The surface covered by this binder was a largely helical patch on 4-hydroxybenzoate synthetase from Legionella spiritensis, where aromatic side chains lay among charged ones and a few strand and loop residues completed the site. The binder was a 71-residue miniprotein. Every structure and outcome described here came from computation, and none was checked in the laboratory.

The target sequence: MFTSKHFYSPLITNPPTELLPWLTHKESLTEKLRQLAGEAKLQVLSQKKVMAGWWERYVLNVQEEWVIQRDILMQACQISCWYARTIIPEQVFEANRHFFDRLRSESLGALVFHEPEITRNQFKYYAIDKESLEFYWPKRHEAINDDETLWVRWSEFALNRRFSFYLAEILLPGLLKVAR

The starting binder: QDELLEELEELAKKMKGKNKKLLKSMAAQYRKYEEEADDDDDDDDDDEDEDDFKEFKLDVKMAIKALKKLI

Co-folded model of the target and the binder:
């Protein structure tokens, strides 16, 4: 799903009522999962430098040619609850390596809530389906029915009110099976 | 196979500025994936590279779809 009017043909739908508290939660999503499901297990799927593609350039408006892409899966009770992709422009990563090196062992949610230098500049949610690029990111790791509508939490964070980086959290169908 | 790469390259010819640069970079990356696929007979244990190519192709399809609307 695109964020600009020109590229975005939004699904004009309301999220499921049960999902809304997850979509609008402004504190740690991981802690909410731990409280409701009894556990939250982070699996780092990958972290690699990649060429900025269409999504980064037009949805995120990133100007850099290279970004660090970090993909994770959050699980509870052996069920996948959300997939998350963090996009860090290369210059942002290099200028702040000490901070971002901690992502190897910590969730971004934990880092954000414990770091006074980090602010959330934007936060929104939107629906995606098989016509959206983001829909296919978790499909490498999860069986997702092509008829599904998934919901994404999107955040722009800034380190020291200057260095922007981005988080997309794609809520998976298993979330409401383990946590209500 | 090369229908998508051809479409990408043809659209790049019609674009200017940053959009042209993006499409050219995607075409170069597409060709790199094709070269790696041709060599994978020597390297028989890497399904992740094939999945990366599939994901990249989706990115290419979305870029073409979006940028054609600007013409």
């Amino acid at each position: 799903m695109f964020t600009s009017k020109h590229f975005y043909s939004p699904l004009i739908t309301n999220p499921p009522t049960e999902l809304l508290p997850w979509l609008t939660h402004k504190e740690s999503l991981t802690e909410k999962l731990r409280q409701l499901a009894g556990e939250a297990k982070l699996q780092v799927l990958s972290q690699k430098k990649v060429m900025a593609g269409w999504w980064e350039r037009y949805v995120l408006n990133v100007q850099e040619e290279w970004v660090i892409q970090r993909d994770i899966l959050m699980q509870a009770c052996q069920i996948s609850c959300w997939y998350a992709r963090t996009i860090i422009p290369e210059q942002v990563f290099e200028a702040n390596r000490h901070f971002f090196d901690r992502l190897r062992s910590e969730s971004l949610g934990a880092l954000v809530f414990h770091e006074p230098e980090i602010t959330r500049n934007q936060f929104k949610y939107y629906a995606i389906d098989k016509e959206s690029l983001e829909f296919y990111w978790p499909k490498r790791h999860e069986a997702i029915n092509d008829d599904e509508t998934l919901w994404v939490r999107w955040s722009e964070f800034a380190l020291n009110r200057r260095f922007s980086f981005y988080l997309a959290e794609i809520l998976l169908p298993g979330l409401l099976k383990v946590a209500r | 196979q090369d229908e998508l790469l051809e479409e990408l390259e043809e659209l790049a010819k019609k674009m200017k500025g940053k959009n042209k640069k993006l499409l050219k970079s995607m075409a170069a990356q597409y060709r790199k994936y094709e070269e790696e696929a041709d060599d994978d007979d020597d390297d028989d244990d890497d399904d992740e590279d094939e999945d990366d190519f599939k994901e990249f192709k989706l990115d290419v399809k979305m870029a073409i779809k979006a940028l054609k609307k600007l013409i």

The binder met the target with its second and third helices. Each round made one or more replacements in the incumbent, the best design up to that point, and was judged against it.

## Round 1: D51S+K65S

In the binder's third helix, Asp51 rested against the target's Arg140, and Lys65 formed a salt bridge with the target's Glu131. Changing both to serine was computed to be unfavorable, and the starting design remained the incumbent. The variant had no reliable pose, so its contacts were unknown. Losing the salt bridge may have mattered, but the replacements could not be judged separately.

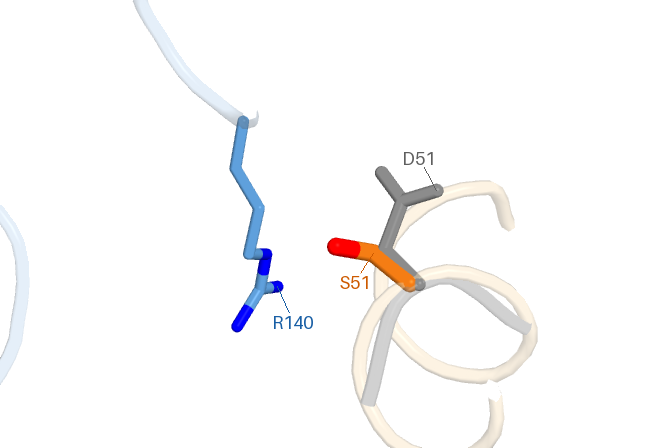
D51S near the target's Arg140, with the variant laid onto the earlier design's pose, the old side chain in gray, the new in orange and the target in blue. These views use one predicted model apiece and draw its polar contacts as dashes; the description keeps to bonds found in a majority of the models.

## Round 2: L22F+M62Q

The binder's Leu22, in the second helix, lay against the target's Arg57 and Tyr58, while its Met62, in the third, touched the target's Leu133. The paired replacements were predicted to stabilize the complex greatly, and the variant became the incumbent.

Phe22 kept the leucine's partners and also reached the target's Gly53 and Trp54. Gln62 met Trp54 too, and hydrogen-bonded to the target's Tyr8. A broad ring and a polar amide plausibly suited this aromatic surface, though neither could be credited alone.

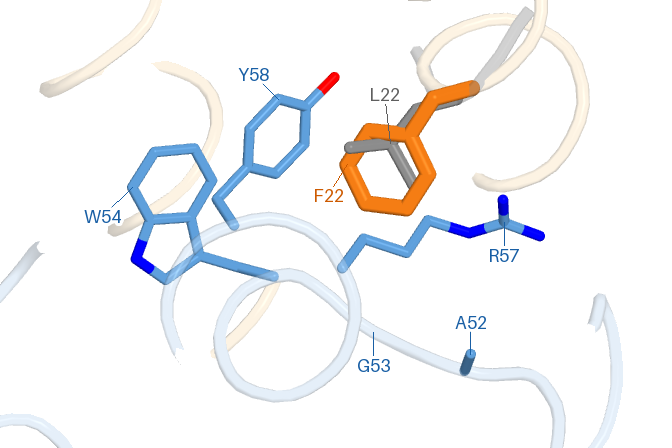
L22F beside the target's Ala52, Gly53, Trp54, Arg57 and Tyr58.

## Round 3: K54Q

The binder's Lys54, in the third helix, had no lasting contact with the target. Glutamine there was computed to be strongly unfavorable and was dropped. It made no lasting contact either, although the binder's Gln62 gained a hydrogen bond to the backbone of the target's Glu131. The contacts did not explain the loss.

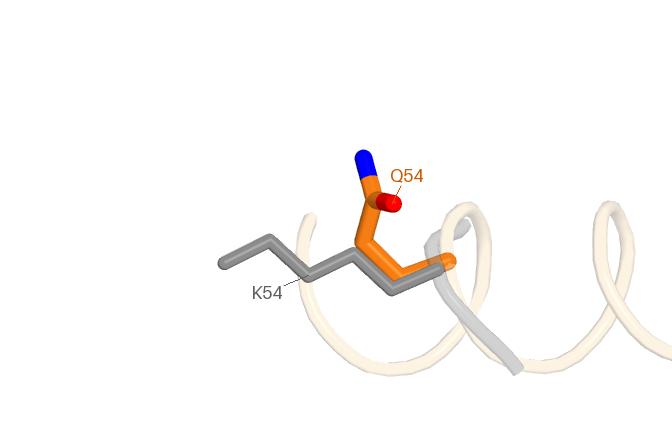
K54Q, with no target residue close enough to be drawn.

## Round 4: F56Y

Phe56, on the same binder helix, only grazed the target's Met51. Adding a hydroxyl to its ring was predicted to destabilize the complex severely, so phenylalanine stayed. The tyrosine had no steady partner on the target, while the binder's Asp51 gained a salt bridge to the target's Arg140. Perhaps the hydroxyl disturbed the binder's own packing, but so small a change at the interface left the cause open.

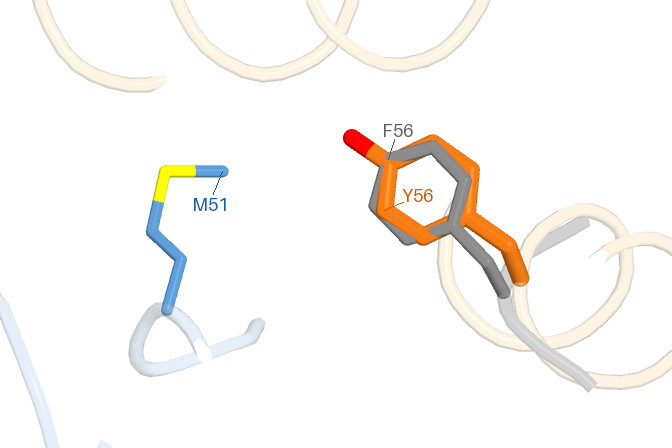
F56Y near the target's Met51.

## Round 5: D51G

By now the binder's Asp51 just brushed the target's Arg140. Removing its side chain was computed to be favorable, and the glycine variant took over as incumbent. Gly51 brushed the same arginine, so no new contact accounted for the gain. One possibility was that shedding a charge eased repulsion within this very acidic stretch of the binder.

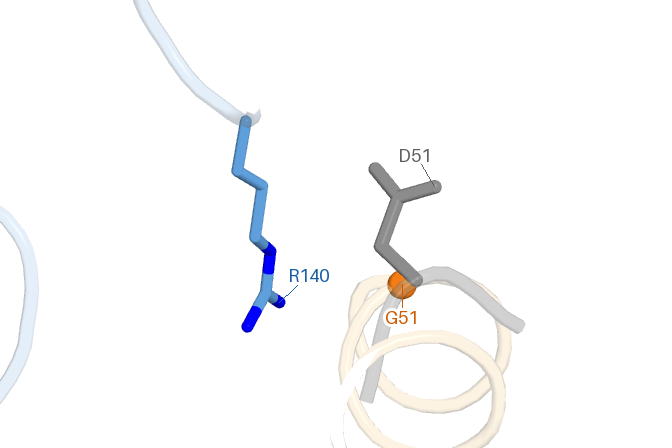
D51G near the target's Arg140.

## Round 6: K54Q

The binder's Lys54, still without a steady target partner, was again changed to glutamine, now alongside Gly51. This time the predicted stability was essentially unchanged, and the incumbent stood. Gln54 again stayed clear of the target, while the binder's Glu55 gained packing against the target's Arg140. The contrast with round 3 suggested that the effect depended on context, or that the calculation was variable here.

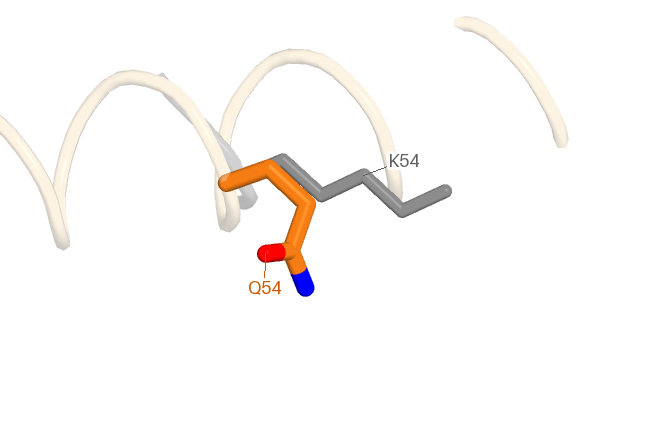
K54Q in the Gly51 design, with no target residue near enough to show.

## Round 7: S25K

Ser25, in the binder's second helix, lightly touched the target's Met51. A lysine in its place was predicted to destabilize the complex and was not kept.

Lys25 reached the target's Glu65 and formed a salt bridge with it. However, the binder's Phe22 lost contact with the target's Trp54, and the binder's Lys65 lost its bridge to the target's Glu131. The new ion pair apparently cost more elsewhere than it supplied.

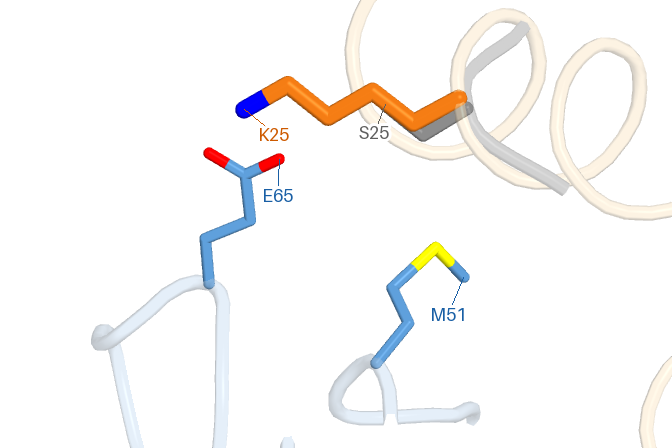
S25K with the target's Met51 and Glu65.

## Round 8: N19H

The binder's Asn19, also in the second helix, hydrogen-bonded to the target's Tyr58. Histidine was computed to be favorable here and entered the incumbent. It preserved the hydrogen bond and packed against the tyrosine as well. The likely advantage was that an imidazole offers both polar nitrogens and a flat ring to such a partner.

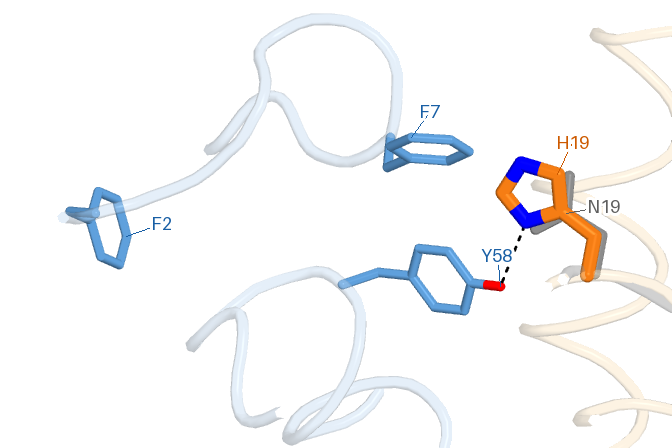
N19H among the target's Phe2, Phe7 and Tyr58.

## Round 9: D59P

Midway along the binder's third helix, Asp59 lay against the target's Gly53 and hydrogen-bonded to the backbone of its Trp54, despite the like charge of its Glu56 nearby. With proline substituted, the complex was predicted to be much less stable, and aspartate was retained.

Pro59 touched the target's Trp54 and Leu133, but the hydrogen bond vanished and the pose shifted. The binder's Leu58 gained contact with Leu133, and its Gln62 bonded to the target's Glu131 backbone. Meanwhile, salt bridges broke between binder Asp52 and target Lys48, and between binder Glu55 and target Arg85. Proline lacks the backbone NH that a helix relies on, so it probably distorted the helix as well as removing a polar anchor.

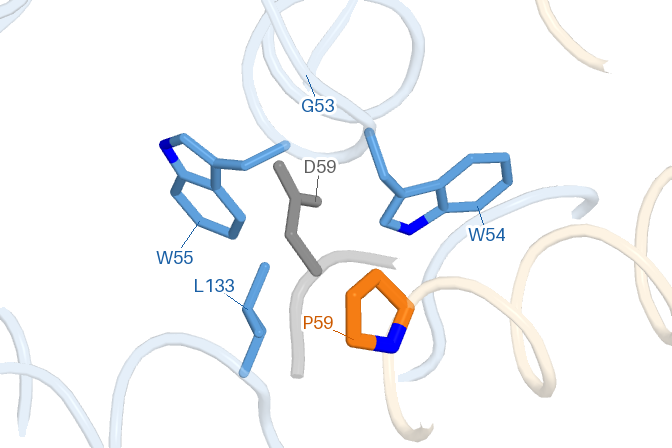
D59P with the target's Gly53, Trp54, Trp55 and Leu133.

## Round 10: A63V

One turn further on, the binder's Ala63 sat against the target's Trp54. Valine was computed to be highly unfavorable, leaving the incumbent unchanged. It touched the same tryptophan and gained nothing new. Its branched side chain may have crowded a close fit, and valine is also less suited to helices than alanine.

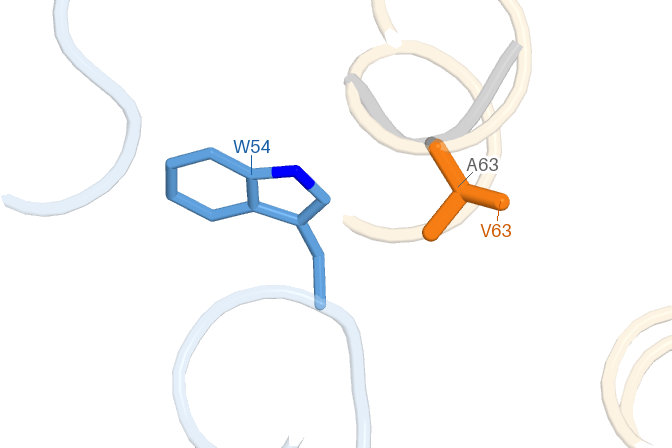
A63V against the target's Trp54.

## Round 11: D52Y+L58A

In the third helix, the binder's Asp52 formed salt bridges with the target's Lys48 and Arg140, and its Leu58 packed against the target's Tyr136. Together, the replacements were predicted to destabilize the complex sharply, and both were discarded.

Tyr52 leaned on Lys48 without the charge pairing, and Ala58 merely skimmed the target's Leu133. The binder's Asp59 gained packing on the target's Trp54. Lost salt bridges, lost hydrophobic contact or both could have been responsible.

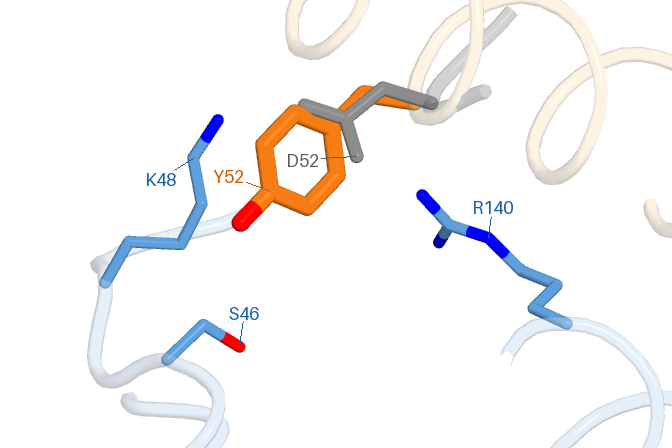
D52Y near the target's Ser46, Lys48 and Arg140.

## Round 12: H19V

The binder's His19 both packed against and hydrogen-bonded to the target's Tyr58. Exchanging it for valine was computed to be very unfavorable, so histidine remained.

Val19 touched the target's Met1 instead. Elsewhere, binder Glu55 reached target Trp137, and binder Asp59 gained packing on target Trp54 and a hydrogen bond to the target's Trp55 backbone. These gains did not compensate. Asparagine and histidine could each hydrogen-bond to Tyr58, and valine's inability to do so was a likely cause.

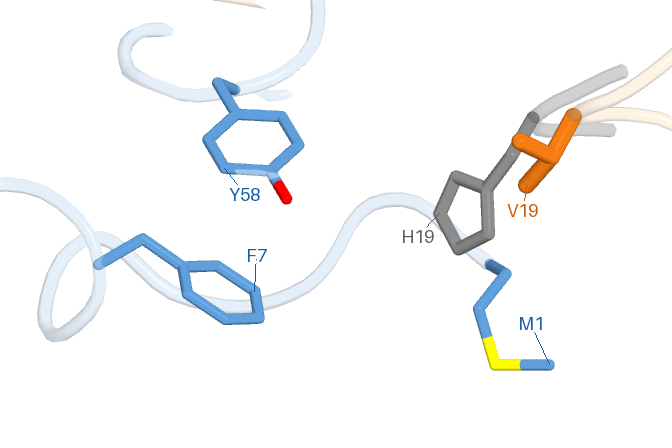
H19V with the target's Met1, Phe7 and Tyr58.

## Round 13: E48D

Glu48, in the binder's third helix, made a hydrogen bond through its backbone to the target's Arg140. Shortening it to aspartate was computed to be roughly neutral, and the incumbent kept glutamate. The bond survived, and the binder's Asp59 picked up contact with the target's Trp54. A main-chain interaction presumably had little need for a particular side-chain length.

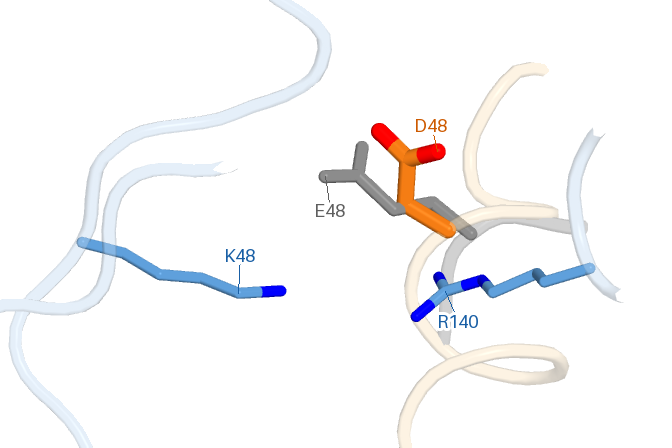
E48D near the target's Lys48 and Arg140.

## Round 14: L67A

Near the end of the third helix, the binder's Leu67 nestled against the target's Phe7 and Tyr58. Trimming it to alanine was predicted to destabilize the complex, and the replacement was set aside. Ala67 held no steady contact with the target, probably because a methyl group could not reach those rings.

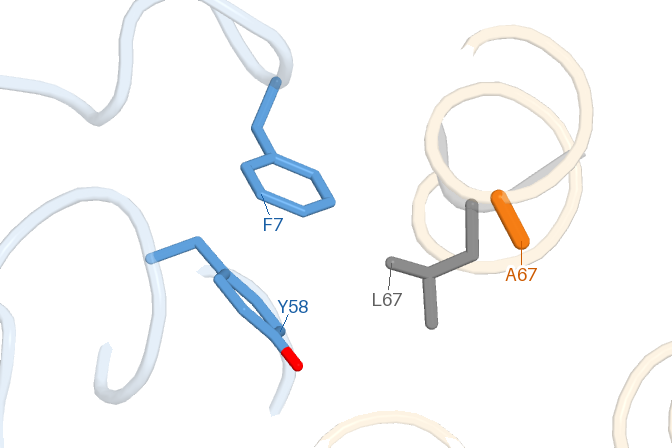
L67A facing the target's Phe7 and Tyr58.

## Round 15: L67W

The same binder leucine, lying against the target's Phe7 and Tyr58, was next enlarged to tryptophan. The computed effect was strongly unfavorable, and leucine again stayed. Despite its size, Trp67 made no lasting target contact. The rigid indole seemingly could not settle where leucine did, suggesting that fit mattered more than bulk.

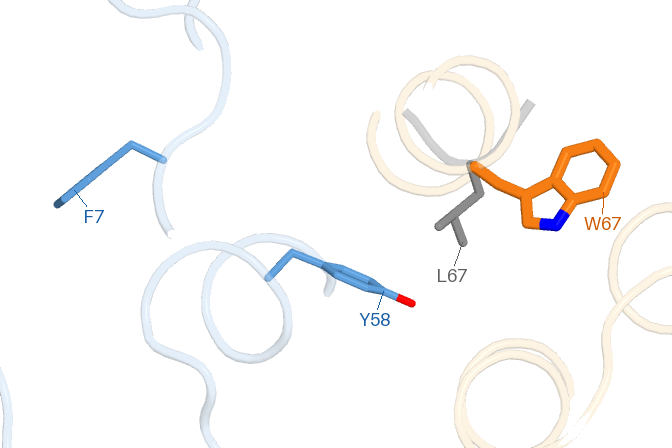
L67W facing the target's Phe7 and Tyr58.

## Round 16: A66T

The neighboring binder residue, Ala66, rested on the target's Trp54. Threonine was predicted to stabilize the complex and was adopted into the incumbent.

Thr66 kept that packing, added a hydrogen bond to Trp54 and reached the target's Phe2. Its hydroxyl and methyl groups probably served the polar and nonpolar parts of this spot together. The binder's Lys21 also gained a salt bridge to the target's Glu65, which may have contributed.

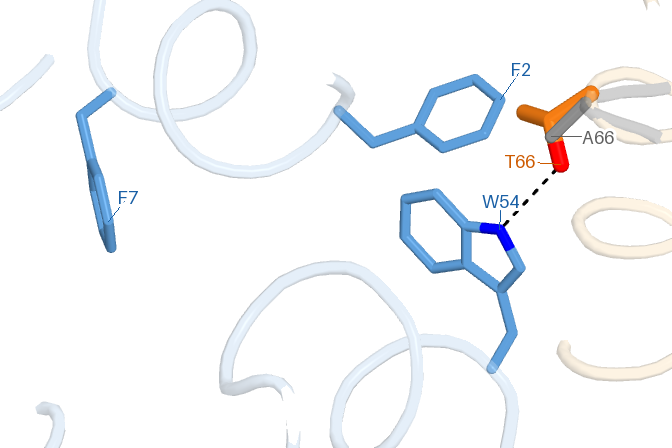
A66T with the target's Phe2, Phe7 and Trp54.

## The resulting design

The best design overall carried N19H+L22F+D51G+M62Q+A66T. It was computed to be far more favorable than the start, and its interface was predicted with confidence.

Its sequence: QDELLEELEELAKKMKGKHKKFLKSMAAQYRKYEEEADDDDDDDDDDEDEGDFKEFKLDVKQAIKTLKKLI

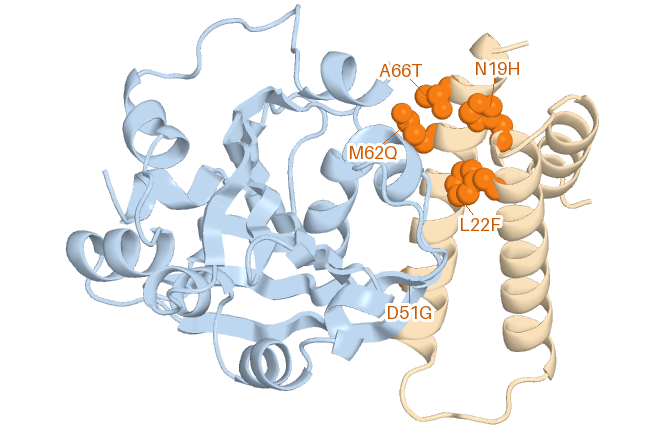
The whole final complex, with the target in pale blue, the binder in pale orange and side chains that differ from the start as orange spheres.

The predictions favored a binder fitted closely around the target's Trp54 and Tyr58. On the second helix, that meant a hydrogen-bonding ring at position 19 and phenylalanine at 22, the latter tested only together with glutamine at 62. On the third, it meant aspartate at 59 to engage the target backbone, a small alanine at 63, threonine at 66 for both packing and hydrogen bonding, and a medium-sized leucine at 67.

Around this center, the favored design paired binder Asp52 and Glu55 with the target's basic cluster of Lys48, Arg85 and Arg140, binder Lys65 with target Glu131, and binder Lys21 with target Glu65. It also kept binder Leu58 against target Tyr136, although none of these pairings was tested in isolation. Binder position 48 accepted either acidic residue, and glycine was preferred to aspartate at 51.

The predictions argued against proline at binder position 59, valine at 19 or 63, tyrosine at 56, and either alanine or tryptophan at 67. They also disfavored lysine at 25, whose new salt bridge came at the expense of established contacts. What they favored was added packing or hydrogen bonding that left the rest of the interface in place.